# Side-chain replacements in an antibody Fv modelled against a TusA family protein

The target was a sulfurtransferase TusA family protein from Acinetobacter.

Target sequence: MENMDLGRINLQGLRCPIPILRIKRMLKNNSDLKNLEVITDHLDVVKDIYLFCQKNEYGCVDQRINDTEFLIVIKI

Starting Fv, numbered sequentially along each chain: VH: QVQLVQSGAEVKKPGASVKVSCKAFGYTFNKYIIHWVRQAPGQGLEWVGWIDSGSGETNYAQKFQGRVTMTRDTSISTAYMELSRLRSDDTAVYYCARISVTRGLSVIWGQGTMVTVSS VL: DIQMTQSPSSVSASVGDRVTIACRASESISVFFNWYQQRPGKAPQLLIYAADILASGVPSRFSGSGSGTDFTLTINSLQPEDFATYYCQQNKDDSWTFGGGTKLEIK

Here is the predicted structure of the unmutated complex.
Amino acid sequence: MENMDLGRINLQGLRCPIPILRIKRMLKNNSDLKNLEVITDHLDVVKDIYLFCQKNEYGCVDQRINDTEFLIVIKI
Amino acid sequence: QVQLVQSGAEVKKPGASVKVSCKAFGYTFNKYIIHWVRQAPGQGLEWVGWIDSGSGETNYAQKFQGRVTMTRDTSISTAYMELSRLRSDDTAVYYCARISVTRGLSVIWGQGTMVTVSS
Amino acid sequence: DIQMTQSPSSVSASVGDRVTIACRASESISVFFNWYQQRPGKAPQLLIYAADILASGVPSRFSGSGSGTDFTLTINSLQPEDFATYYCQQNKDDSWTFGGGTKLEIK
């Protein structure tokens, strides 16, 4: 019941522009989200997500899990 | 079950070195960063640094640069933290820890290793 | 190095009380900010991440707020199991810094 305002999406293996398109679709289809967790494996995708967040005035933080796995939290 | 098991308590004299081990169970060891955190008796938490178990890349807190070395042996799924030129204020419990994202963000901790530095 | 200043260092409260703990970063850290709970003799446990997201299994009586430099942890309707030491933590740039801790003692 809790965390209906927290979404999660795994975008590992995906390259630009696909990750951003998936994030946009997720947000469009789930307009009540307050937070979206994203898993990705490319630093270029992390950078693109930060730019997307900046453009939309979303908060954005990341942390490295390992060389090829990054968790990003988008604050909507 | 995911688990981090650390080596046993150590008693050292000032000037010596200590090497604490952290053995991983229940997951693919070389996919994760291992953090090291210490806590002196009755005191707060202090981050020492991390090692990427896969690549061997390290990042140390500035306070420990030049005294700490973190290594790993992927064949036995074990991370190590070695602290040299020990002094009495290095007396602490040393923890290894791993971030998990399986069911949202969480942290898995080892049981801790007491290191006592006394003359 | 980013410093985390936590206050108060200790607090004594009764079951059912509302308790608020503060933490300040020496520079803006956005929401690269977490709270941990540590019971005596145990390793710390993640309580809140990204400033206001409850970790799995954490009761809804816990809440976090803040962004930038000023952050708070609130415990509503304090329970006996909540007596512990609470630490704030920054995790910007894949490094960690903990605050000095707040010991919560139940009357």

All structures were computed rather than measured, so every effect on binding is a prediction.

## Trial 1: Heavy-chain Gly104→Asp

Heavy-chain Gly104→Asp gave a far poorer predicted binder than the starting design, which remained the incumbent. The glycine had only grazed target Arg8 and Glu37, and the variant could not be placed reliably on the target. The added side chain may have lacked room or been repelled by Glu37.

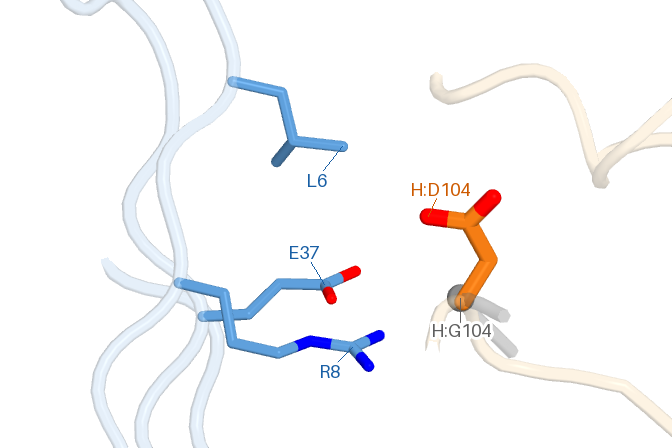
Heavy-chain Gly104→Asp, with the old residue in gray, the new one in orange, and target Leu6, Arg8 and Glu37 in blue. Here and below, any dashes link polar atoms that lie close in one sampled model; some don't hold up in repeat predictions, and the text doesn't count them.

## Trial 2: Heavy-chain Ile33→Val

Heavy-chain Ile33→Val was far inferior by the score and was discarded. Isoleucine had rested against target Arg64, Ile65 and Asn66, sharing a backbone hydrogen bond with Ile65. Valine is one carbon smaller and perhaps filled that space less well, though no dependable model of the complex emerged to show it.

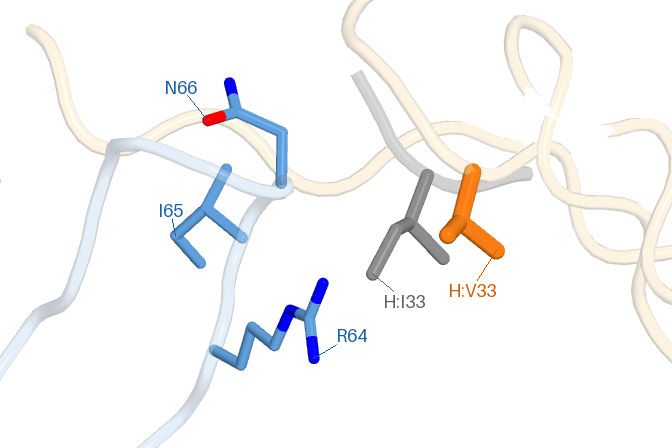
Heavy-chain Ile33→Val beside target Arg64, Ile65 and Asn66.

## Trial 3: Light-chain Asp52→Glu

With light-chain Asp52→Glu, the design was a much poorer predicted binder, and the incumbent stood. Aspartate had formed a salt bridge with target Lys75, whereas the variant's position on the target was uncertain. Because the charge was unchanged, the extra length was the likely problem.

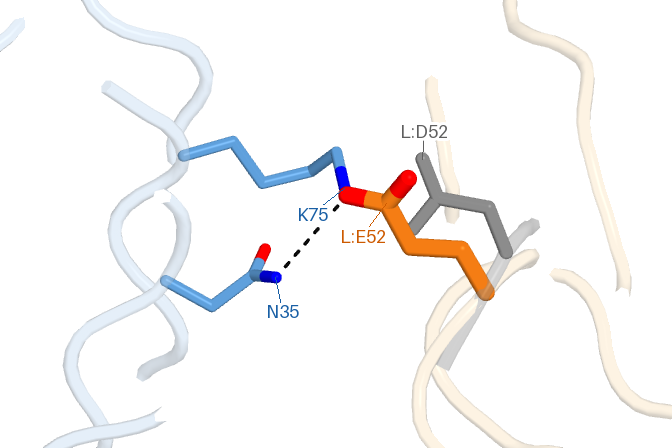
Light-chain Asp52→Glu near target Asn35 and Lys75.

## Trial 4: Light-chain Asn91→Asp

Light-chain Asn91→Asp was rejected as greatly inferior by the score. Asparagine had made only glancing contact with target Gln63, and the variant had no trustworthy bound arrangement. So faint a contact did not explain the loss, although a new charge can be costly where water is excluded.

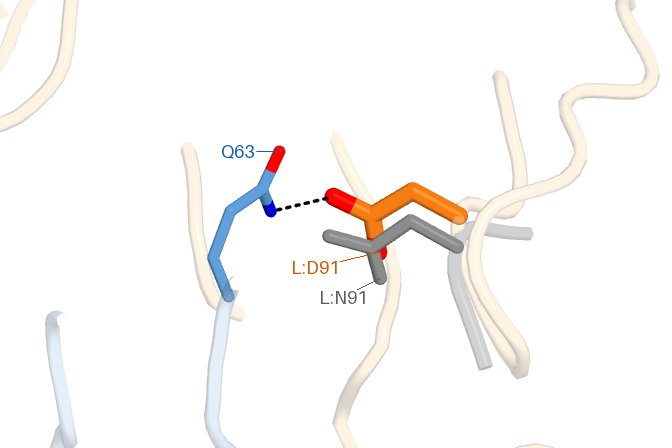
Light-chain Asn91→Asp next to target Gln63.

## Trial 5: Heavy-chain Lys31→Tyr and Ile33→Glu

Together, heavy-chain Lys31→Tyr and Ile33→Glu produced a far poorer predicted binder, and neither was kept. The lysine had hydrogen-bonded through its backbone to target Asn66, while the isoleucine lay along target Arg64, Ile65 and Asn66. The new complex could not be modelled with confidence. A carboxylate may have suited that packing site badly, but the effects of the two replacements could not be separated.

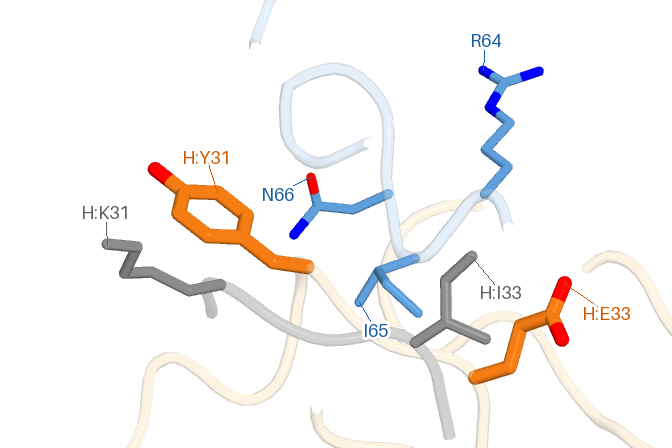
Heavy-chain Lys31→Tyr and Ile33→Glu with target Arg64, Ile65 and Asn66.

## Trial 6: Light-chain Val31→Asp

Light-chain Val31→Asp was superior by the score, and this variant became the incumbent. Valine had touched target Val61 and Lys75, of which aspartate kept only Lys75. Elsewhere, heavy-chain Trp50 lost contact with target Arg64. Extra packing was thus an unlikely explanation. Attraction to the positive lysine may have helped, although this model showed no salt bridge between it and the new aspartate.

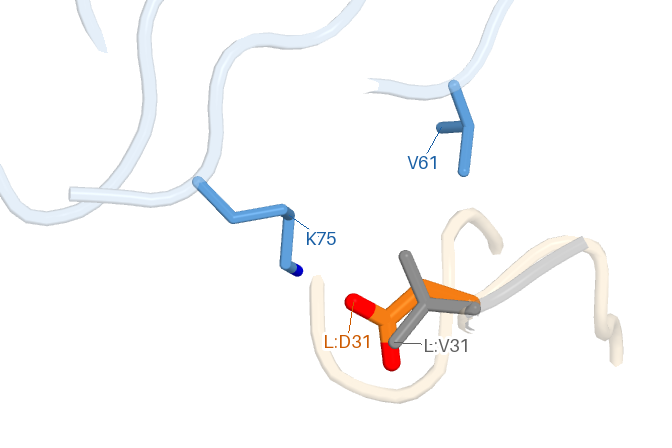
Light-chain Val31→Asp beside target Val61 and Lys75.

## Trial 7: Heavy-chain Ile33→Arg

Heavy-chain Ile33→Arg made a better predicted binder and was carried forward alongside light-chain Asp31. In the incumbent, isoleucine had packed against target Arg64 and Ile65. Arginine preserved the backbone hydrogen bond with Ile65, lay against Arg64 and Asn66, and reached target Asp67 to form a salt bridge.

Heavy-chain Ser55 gained a hydrogen bond to Asp67, as did the backbone of heavy-chain Gly104 to target Arg8. There were apparent costs too: the new arginine sat near the positive Arg64, heavy-chain Asp52 and Glu57 lost their salt bridges to that residue, and Glu57 now lay near the negative Asp67. The longer reach and new bonds presumably outweighed these.

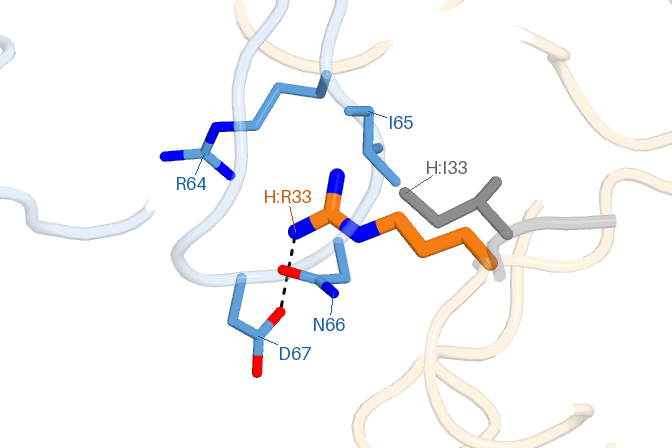
Heavy-chain Ile33→Arg along target Arg64, Ile65, Asn66 and Asp67.

## Trial 8: Light-chain Phe32→Arg

By the score, light-chain Phe32→Arg was inferior, so phenylalanine stayed. Its ring had covered target Val61 and Asp62. Arginine still touched Val61, formed a salt bridge with Asp62, and hydrogen-bonded to target Tyr50 and the Asp62 backbone. Light-chain Asp31 also gained a salt bridge to target Lys75.

However, heavy-chain Arg33 and Gly104 lost their backbone hydrogen bonds to the target, and heavy-chain Ile99 parted from target Gln63. The added polar bonds apparently did not repay the loss of the ring and those contacts.

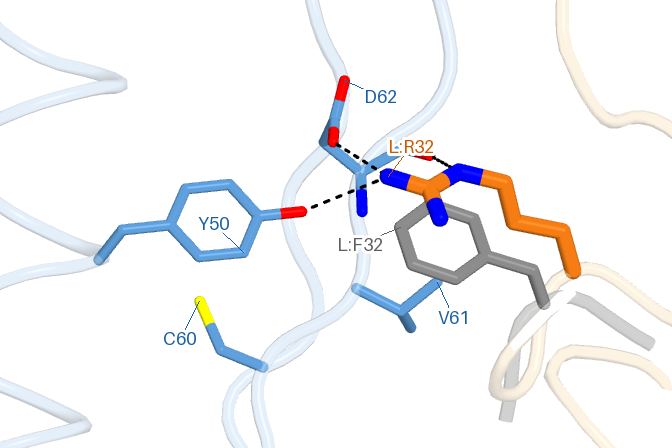
Light-chain Phe32→Arg among target Tyr50, Cys60, Val61 and Asp62.

## Trial 9: Light-chain Asp31→Leu and Ile53→Thr

Combining light-chain Asp31→Leu and Ile53→Thr yielded a much poorer predicted binder, and both were dropped. Leucine touched target Val61 as well as Lys75, but removed the negative charge. Threonine exchanged isoleucine's packing against target Leu6 and Asn35 for a hydrogen bond to Lys75. Heavy-chain Lys31 gained contact with target Glu69, and light-chain Tyr49 with target Val73. The lost charge, the lost nonpolar packing or both could have been responsible.

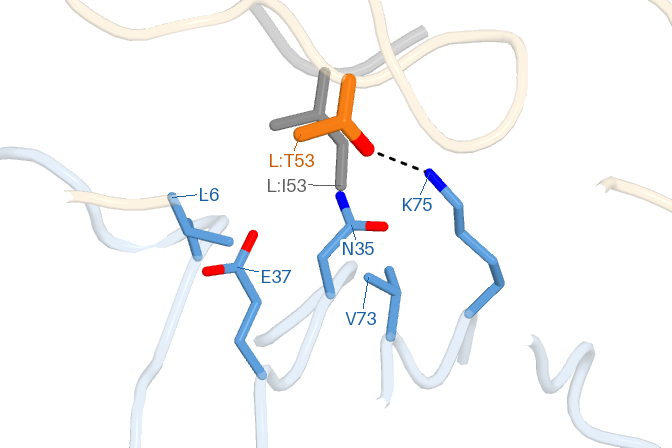
Light-chain Ile53→Thr with target Leu6, Asn35, Glu37, Val73 and Lys75.

## Trial 10: Heavy-chain Ser53→Thr and Glu57→Arg

The variant with heavy-chain Ser53→Thr and Glu57→Arg proved superior by the score and took over as incumbent. Neither residue at position 53 made a consistent target contact. At position 57, glutamate had put a negative charge near target Asp67, whereas arginine packed against it and formed a salt bridge. Turning repulsion into attraction was a plausible explanation, but neither replacement was tested alone.

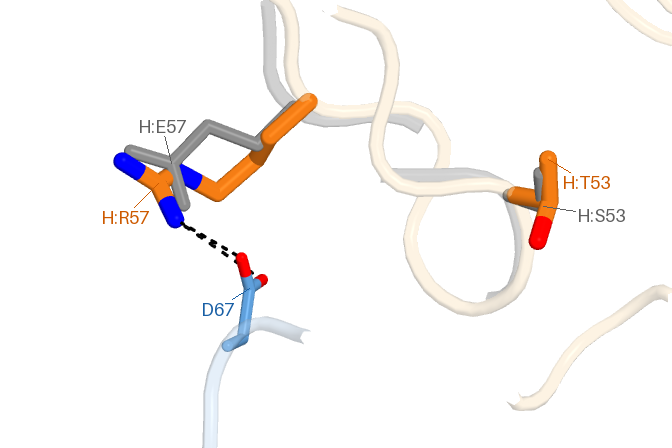
Heavy-chain Ser53→Thr and Glu57→Arg shown with target Asp67.

## Trial 11: Light-chain Asp31→Tyr

Light-chain Asp31→Tyr was about level with the incumbent by the score, and aspartate was retained. By now, aspartate touched target Val61 and formed a salt bridge with Lys75. Tyrosine gave up the bridge but spread across target Gly59, Val61 and Lys75. Among other shifts, light-chain Trp96 replaced light-chain Asn34 as a hydrogen-bond partner of target Gln63. Broader packing may have compensated for the missing charge.

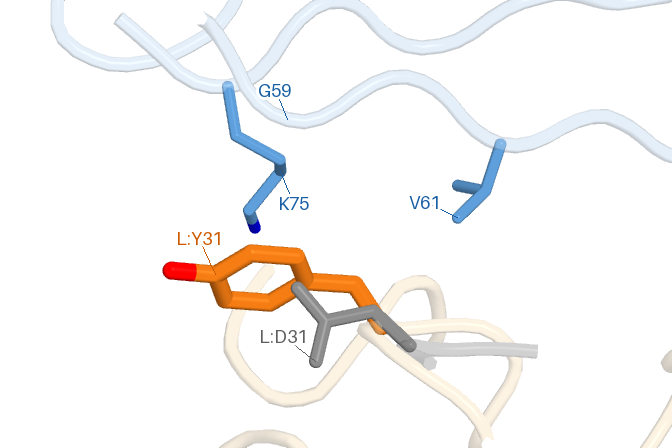
Light-chain Asp31→Tyr near target Gly59, Val61 and Lys75.

## Trial 12: Light-chain Ala50→Trp

Light-chain Ala50→Trp resulted in a far poorer predicted binder and was set aside. Alanine had sat against target Val73, with its backbone hydrogen-bonded to target Lys75. No reliable placement was found for the variant. With the backbone so close to the target, there was probably no room for an indole ring.

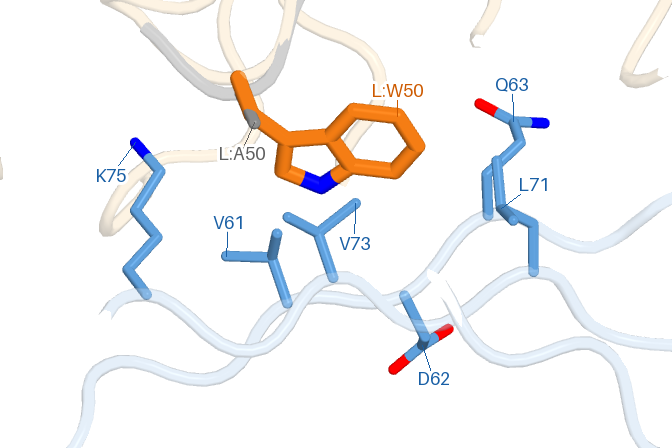
Light-chain Ala50→Trp amid target Val61, Asp62, Gln63, Leu71, Val73 and Lys75.

## Trial 13: Heavy-chain Arg33→Met

Heavy-chain Arg33→Met gave a comparable predicted binder, leaving the incumbent in place. Methionine lost arginine's salt bridge to target Asp67 and its contact with Asn66. It kept the packing and backbone hydrogen bond with target Ile65, and rested against Arg64 without charge repulsion. Other contacts shifted in both directions. The tie suggested that a long, flexible side chain mattered more here than positive charge, at least with heavy-chain Arg57 present.

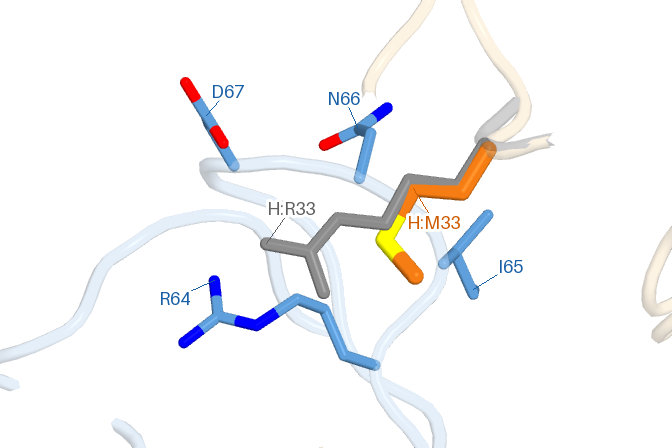
Heavy-chain Arg33→Met beside target Arg64, Ile65, Asn66 and Asp67.

## Trial 14: Light-chain Phe32→Asn

Light-chain Phe32→Asn was inferior by the score and was not adopted. Asparagine kept the contact with target Val61 but lost the one with Asp62. Light-chain Asn34 and Asn91 lost hydrogen bonds to target Gln63 and Asp62 respectively, although heavy-chain Thr102 gained one to target Arg8. As with arginine, a polar side chain seemed unable to match the ring's broad packing surface.

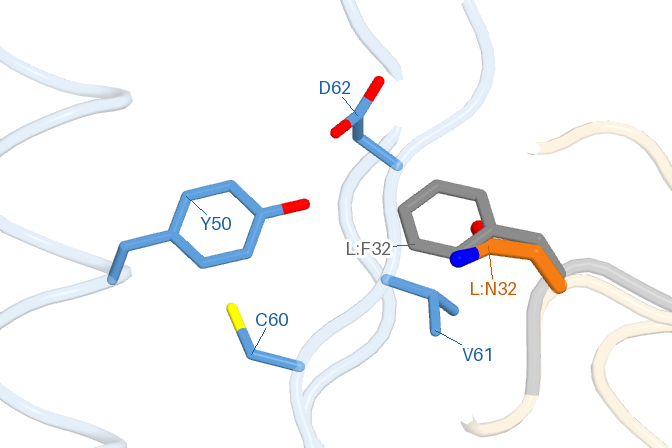
Light-chain Phe32→Asn with target Tyr50, Cys60, Val61 and Asp62.

## Trial 15: Heavy-chain Asp52→Asn

After heavy-chain Asp52→Asn, the design was a poorer predicted binder, so aspartate remained. It had packed against target Asn66 and Asp67 and hydrogen-bonded to the Asp67 backbone, despite their like charges. Asparagine removed that repulsion and still hydrogen-bonded to Asp67, but no longer to its backbone. It also lost contact with Asn66, and heavy-chain Arg57 ceased packing against Asp67. The original geometry may have been worth more than the electrostatic relief.

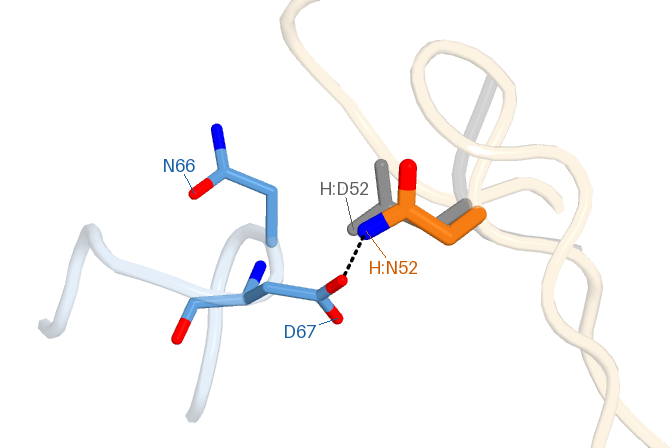
Heavy-chain Asp52→Asn next to target Asn66 and Asp67.

## The best design and what the predictions favor

The best design came from trial 10 and was a far better predicted binder than the start. It carried heavy-chain Ile33→Arg, Ser53→Thr and Glu57→Arg, plus light-chain Val31→Asp.

Final sequence: VH: QVQLVQSGAEVKKPGASVKVSCKAFGYTFNKYRIHWVRQAPGQGLEWVGWIDTGSGRTNYAQKFQGRVTMTRDTSISTAYMELSRLRSDDTAVYYCARISVTRGLSVIWGQGTMVTVSS VL: DIQMTQSPSSVSASVGDRVTIACRASESISDFFNWYQQRPGKAPQLLIYAADILASGVPSRFSGSGSGTDFTLTINSLQPEDFATYYCQQNKDDSWTFGGGTKLEIK

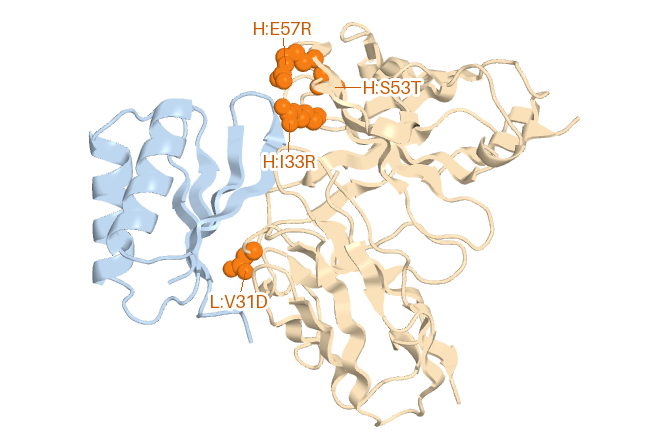
The whole final complex, with the target in pale blue, the binder in pale orange and side chains that differ from the start as orange spheres.

On the heavy chain, the predictions favored a long side chain at position 33, arginine or methionine, with its backbone bonded to target Ile65. Heavy-chain Asp52, Ser55 and Arg57 supplied polar partners for the target loop residue Asp67. Heavy-chain Tyr32, Ile99, Val101 and Leu105 provided largely nonpolar cover for the target strand residues Ile65 and Leu71.

On the light chain, they favored aspartate or tyrosine at position 31 and aspartate at 52 beside target Lys75, phenylalanine at 32 over target Val61 and Asp62, and a small residue at 50 against target Val73.

The replacements to avoid were a bulky ring at light-chain 50, a longer acid at light-chain 52, arginine or asparagine at light-chain 32, valine at heavy-chain 33, asparagine at heavy-chain 52, and aspartate at heavy-chain 104 or light-chain 91.